# Substitutions in an antibody Fv against CopZ

The surface this Fv covered on CopZ, a copper resistance protein from Gemmatimonadota, ran from the acidic end of a helix through a short loop into a strand, with a cysteine-bearing loop alongside. Structures and outcomes were all computed, with each substitution's effect inferred from a predicted interface rather than measured.

Target: MERITLKVSGMSCGHCVQAVRKAITAVEGATLEQLAIGSATVAYDPSRTTVGALIEAVGDAGYDAQEVT

Starting Fv: VH: EVQLVESGGGLVQPGGSLRLSCATSGFTLPDMLMSWVRQPPGKALEWLGFIRNEDDGGTTEYSASVKGRFSISRDNSQSILYLQMNTLRAEDSATYYCARMRKVSRAMNYWGQGTSVTVSS VL: DIVMTQSPSSLAVSAGEKVTMSCKSSQSLFDSDINQNSLAWYQQKPGQSPKLLIYWASTRRSGVPDRFTGSGSGTDFTLTINGVQAEDLAVYYCKQSYSGLTFGGGTKLELK

Predicted structure:
């Protein structure tokens, strides 16, 4: 299990938080650990998923995600 | 699977009107930022306008080239995005695409196949 | 309105060569609220719809080959294809989304 924090742009309301939660929790091999406006911390199994898949899942919900270094 | 399918293109005379449809599936249309883009034959892409997701007010913006003549709307119960084109001119002849955009980057990550509009006497 | 200027309008290279193409905006595309440039690159192959390659100037969309690299900031942006392949025959468009949306005029890539 690896952990990553994503910066999530476009989250301005509570509906945004719910949408991002749903998107991340739908990714097999990922567990949402923290979610706040603008930020998501995700634990994931690198044998089952990737950071790219997490970013695309958030993108499919309509928000822009990027890895925080 | 996200899909966008445009329809309603065809031949129309100058001064006429036409309504294009973009049938959407694989997502909830009112949750998304949606755009129309056109491309005259052999020419560059031209952005026409977008409609915001409902949570951000569902408002529209248009390029100067079509403002006042074109309008964007959607039917959320049918999951269809519309482009109403009025007072058509020969220079409006193009392939018309609908696209789904991300909210902040405004990246158009899903596009339809396009529908052709020809404005001719 | 923001003007987007792409150059060259077309170019021809041999397969395997490195290609660079320019996109310049009439004003800065840097958005300090998100610390990103509001610039994207699209590829349009003959007879096809455009496809997103790169957003935020340098972020490749998932599934885009590593040979595509976006760079630049502010008003000057570059798309680089490192080792052009036959399937890269297309027109490449930049697009700003800082204020309204504007596509550039495109750069047509041809293979010798």

Numbering is sequential along each chain. Initially, CDR-H3 lay along target G59 to D64, while CDR-L2 reached target E56, D64 and Q66. Each mutant was built on, and compared with, the best design so far, called the current lead.

## VH S105→K + Y110→F

In CDR-H3, S105 hydrogen-bonded to target D64, and Y110 to target D60. The mutant was a poorer predicted binder and could not be placed reliably. Phenylalanine lacks tyrosine's hydroxyl, and lysine, despite its complementary charge, may be too long to replace serine.

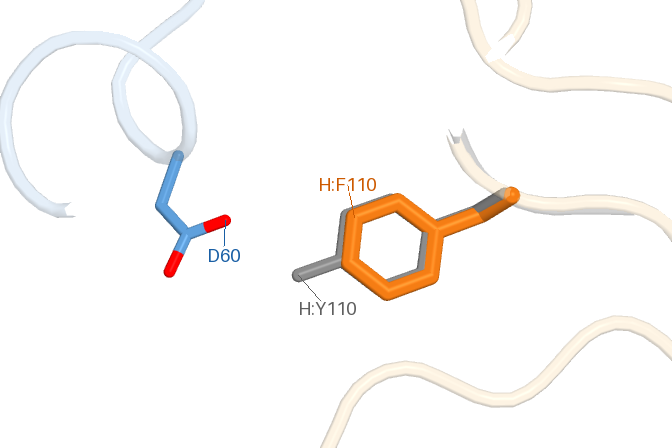
VH Y110→F overlaid on the earlier pose near target D60, with the old side chain gray, the new one orange and the target blue. These views use one predicted model apiece and draw its polar contacts as dashes; the text follows the consensus of the predictions, so the two can differ.

## VH V104→Q + N109→F

In CDR-H3, V104 rested against target S9 and made a backbone hydrogen bond to D64, while N109 grazed target G59. Predicted binding was stronger, and this became the current lead. Q104 kept valine's contacts and also packed against target D64, perhaps through its longer reach; F109 had no lasting contact. Hydrogen bonds also appeared from VH D56 to target S12 and from the VL D33 backbone to target K7.

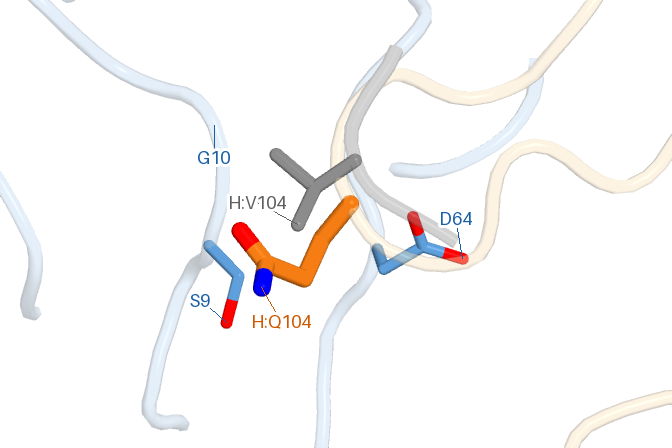
VH V104→Q beside target S9, G10 and D64.

## VH M32→F + D55→F

M32 in CDR-H1 touched target A61, and D55 in CDR-H2 lay against target C13 and H15. The pair was predicted to diminish binding. Both rings kept those contacts and F32 added target G62, but VH K103 traded packing on target Y63 for a hydrogen bond to the G10 backbone. The added bulk may have shifted the loops.

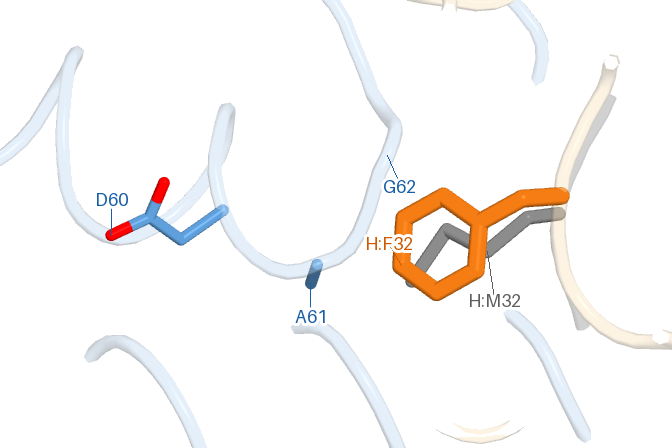
VH M32→F beside target D60, A61 and G62.

## VH D56→Y + Q104→L

D56 in CDR-H2 hydrogen-bonded to target S12, and Q104 sat against target S9 and D64. This mutant ranked far lower, with no dependable binding mode. Losing the bond to target S12 is a plausible cause, though leucine may also have fitted poorly.

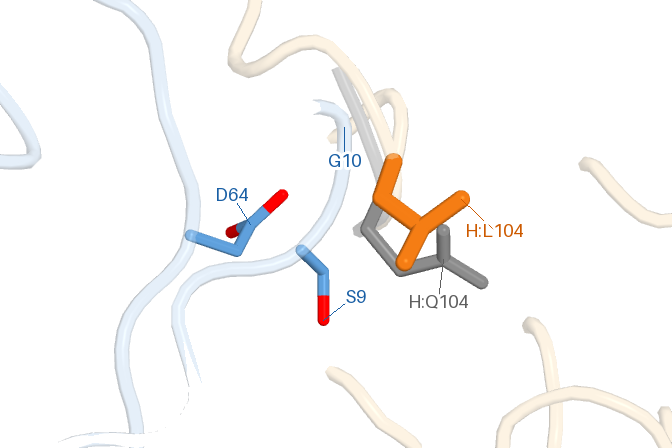
VH Q104→L near target S9, G10 and D64.

## VH M32→T + Y110→L

M32 contacted target A61, and Y110 hydrogen-bonded to target D60. Replacing both was predicted to be neutral, so the lead stayed. Neither new residue held the target, and the salt bridge from VH R102 to target E56 disappeared, as did VL backbone bonds to target K7 and Q66. New contacts from VH R100, R102 and F109 to target A61, G62 and D60 may have compensated.

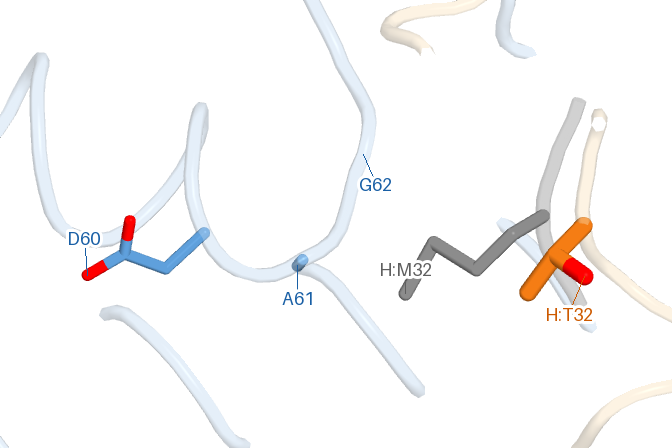
VH M32→T near target D60, A61 and G62.

## VH R100→N + R102→K

In CDR-H3, R100 hydrogen-bonded to the target D60 backbone, while R102 formed a salt bridge with target E56 and lay across G59 and D64. Predicted binding was much weaker, and the pose was uncertain. This acidic patch may need arginine's reach and flat, charged head at one or both positions.

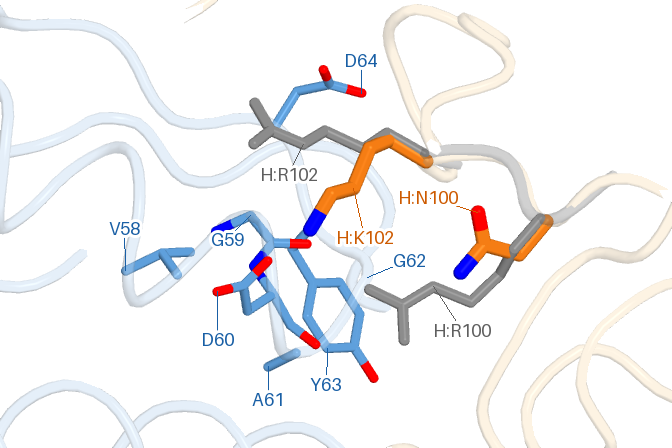
VH R100→N + R102→K overlaid on the earlier pose beside target V58 to D64.

## VH S105→Y + VL I34→V

VH S105 bonded to target D64 through backbone and side chain; VL I34, in CDR-L1, made a backbone hydrogen bond to target Q66. The substitutions were predicted to be strongly deleterious, and no convincing complex emerged. Valine could in principle keep a backbone bond, so crowding by tyrosine seems likelier, consistent with the earlier lysine mutant.

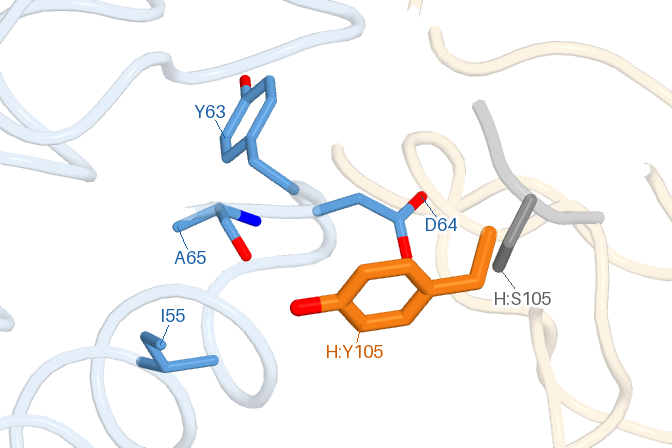
VH S105→Y overlaid on the earlier pose near target I55, Y63, D64 and A65.

## VH D55→Y + G58→S

In CDR-H2, D55 touched target C13 and H15, whereas G58 had no persistent contact. The mutant was a better predicted binder and took over as lead. Y55 packed against target H15 and hydrogen-bonded to it, which phenylalanine's side chain could not have done; S58 stayed clear. VH K103 gained bonds to target G10 and S12, although the VL bonds to target K7 and Q66 lapsed. The tyrosine probably helped, but was not tested alone.

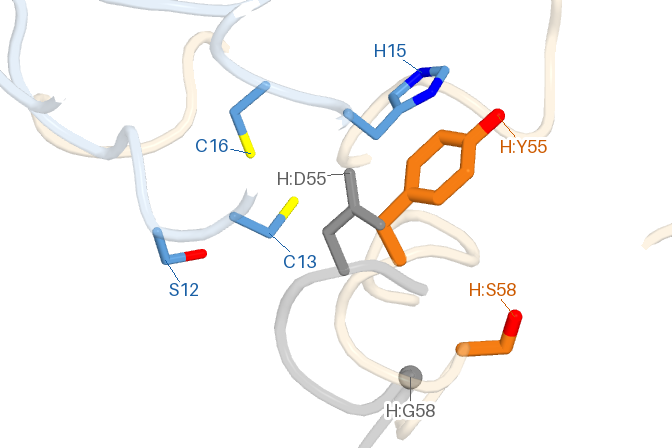
VH D55→Y + G58→S near target S12, C13, H15 and C16.

## VH Y55→E + Q104→V

Y55 engaged target H15, while Q104 touched target S9 and made a backbone bond to D64. This combination ranked lower. V104 preserved those contacts, but E55 left target H15 for C13, C16 and a hydrogen bond to Y63, and VH K103 lost target G10. Giving up the ring against the histidine may have been the cost.

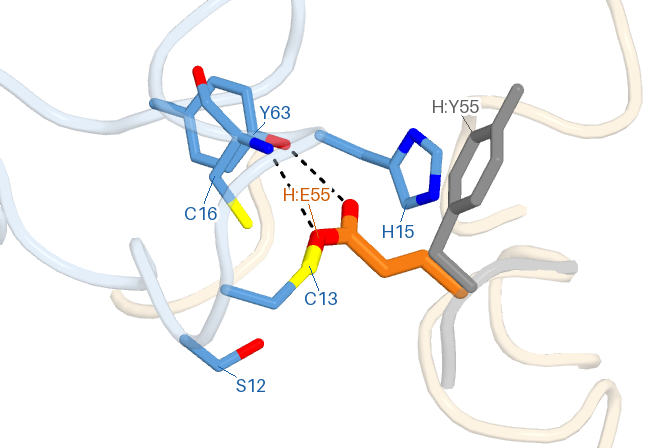
VH Y55→E among target S12, C13, H15, C16 and Y63.

## VH P30→G + K103→A

P30 in CDR-H1 had no stable contact. K103 in CDR-H3 hydrogen-bonded to target G10 and S12, leaned on Y63 and paired backbone to backbone with G62. The changes were predicted to boost binding and were carried forward. A103 retained target G62 and Y63, suggesting that the long side chain was dispensable; G30 remained off the interface. The VL bonds to target K7 and Q66 returned, while VH Y110 lost its bond to target D60.

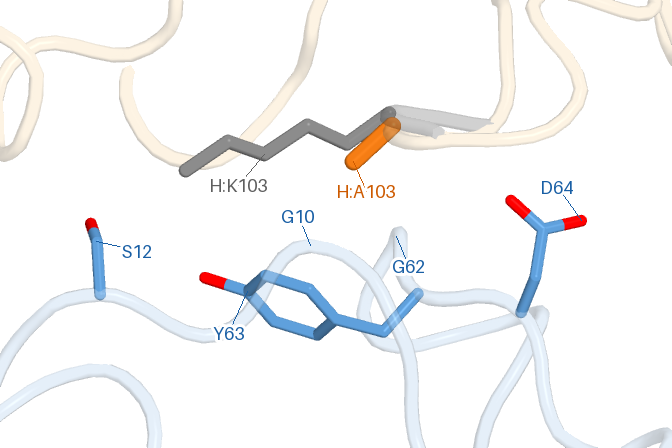
VH K103→A near target G10, S12, G62, Y63 and D64.

## VL D33→S + I34→L

These CDR-L1 residues made backbone hydrogen bonds to target K7 and Q66, respectively. Predicted binding was weaker. Both bonds gave way to glancing contacts, and VH Q104 shifted from target D64 toward G10. The original side chains may have held the loop in position, with aspartate's charge also suiting target K7.

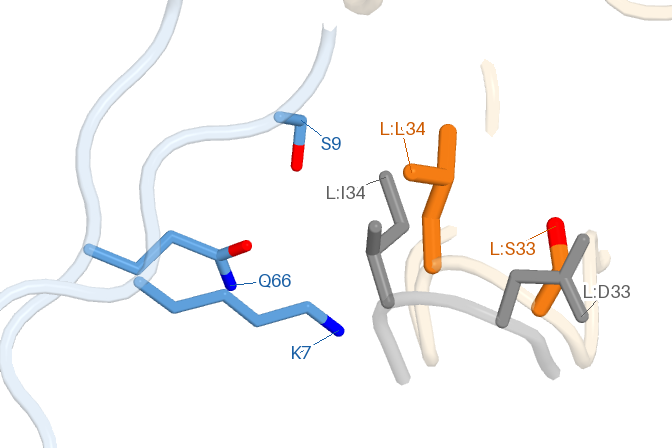
VL D33→S + I34→L near target K7, S9 and Q66.

## VH D31→Y + VL W56→R

VH D31 in CDR-H1 brushed target H15 and A61; VL W56 in CDR-L2 lay against target D64 and Q66. The result was a far poorer predicted binder whose placement was unresolved. Arginine probably could not replace the broad indole on the strand, though the tyrosine may share responsibility.

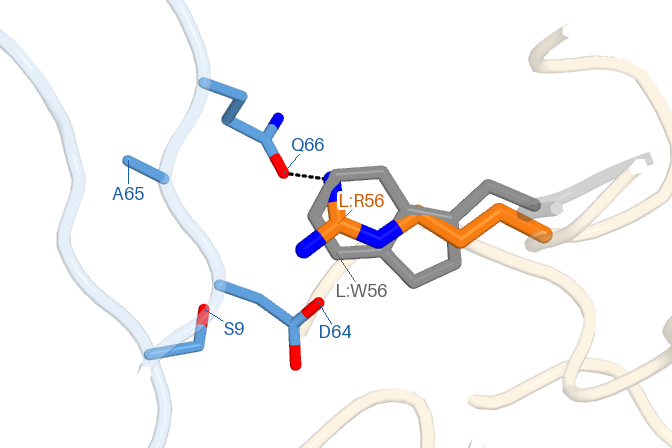
VL W56→R near target S9, D64, A65 and Q66.

## VH M101→A + VL S38→N

VH M101 in CDR-H3 only skimmed target G62, and VL S38 in CDR-L1 made no regular contact. The pair was predicted to be beneficial and became the current lead. Contacts were essentially unchanged and do not explain the gain.

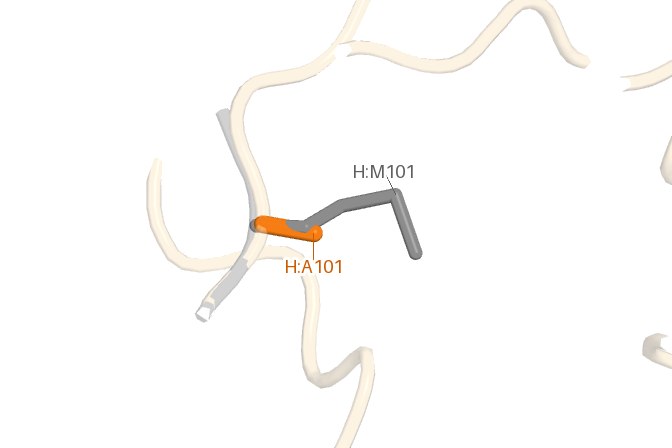
VH M101→A, with no target residue close enough to draw.

## VH Y55→E + Y110→H

Y55 lay against target C13 and H15, hydrogen-bonding to the latter, while Y110 grazed target D60. The mutant ranked much lower. E55 still touched target C13 and H15 but bonded to the C16 backbone instead, and H110 made no sustained contact. Both glutamate mutants fared worse, which points toward the loss of Y55 without isolating it.

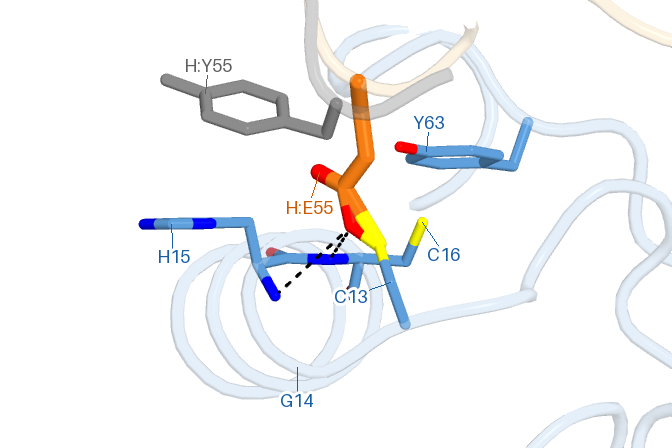
VH Y55→E beside target C13, G14, H15, C16 and Y63.

## VH D56→Q + VL W56→F

VH D56 hydrogen-bonded to target S12, and VL W56 covered target D64, A65 and Q66. Replacing them was predicted to diminish binding sharply. Q56 scarcely reached target S12, and F56 retained only D64, although VL Q36 picked up target Q66. The lost bond and the smaller ring could each have contributed.

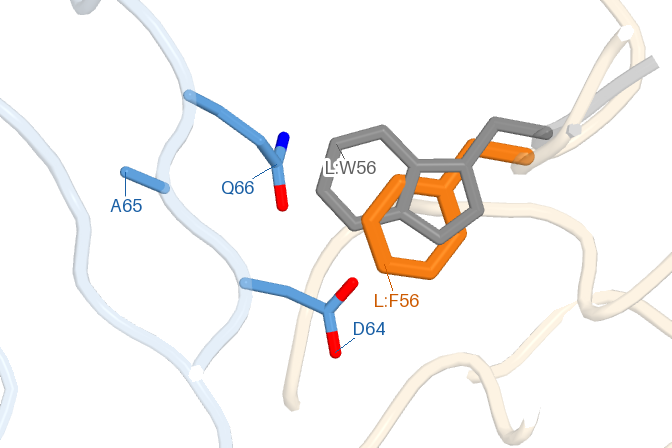
VL W56→F beside target D64, A65 and Q66.

## The final design and the target's preferences

The best design came from the VH M101→A + VL S38→N mutant and was a far better predicted binder than the start, with a confidently modelled interface. It carried VH P30→G + D55→Y + G58→S + M101→A + K103→A + V104→Q + N109→F, and VL S38→N.

Final Fv: VH: EVQLVESGGGLVQPGGSLRLSCATSGFTLGDMLMSWVRQPPGKALEWLGFIRNEYDGSTTEYSASVKGRFSISRDNSQSILYLQMNTLRAEDSATYYCARARAQSRAMFYWGQGTSVTVSS VL: DIVMTQSPSSLAVSAGEKVTMSCKSSQSLFDSDINQNNLAWYQQKPGQSPKLLIYWASTRRSGVPDRFTGSGSGTDFTLTINGVQAEDLAVYYCKQSYSGLTFGGGTKLELK

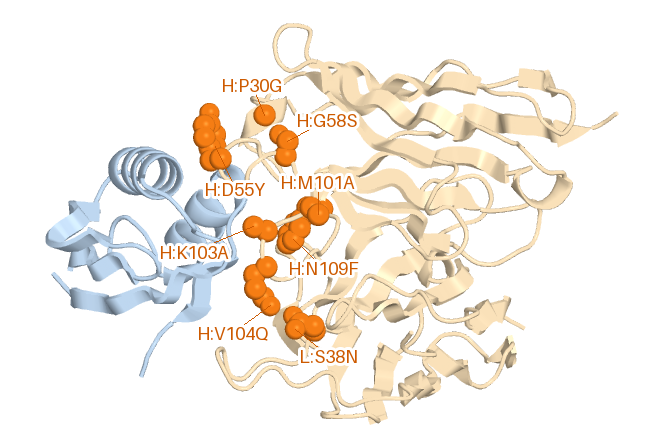
The final complex, with the target pale blue, the Fv pale orange and side chains differing from the start as orange spheres.

Because substitutions came in pairs, single-position preferences remain inferences. The predictions favored CDR-H3 hugging target G62 to D64, with arginine at VH 102, backbone bonds from VH A103 and Q104, and a small hydroxyl-bearing side chain at VH 105. By the cysteine loop, they favored tyrosine at VH 55 for target H15 and a short acid at VH 56 for target S12. Along the strands, they favored tryptophan at VL 56 over target D64 to Q66, with VL D33 and I34 presenting their backbones to target K7 and Q66.

The predictions argued against bulk at VH 105, glutamate at VH 55, replacing VH D56 or VL W56, and changing VH R100 and R102 together. Adding positive charge near target D64 brought no predicted benefit in either mutant that tried it.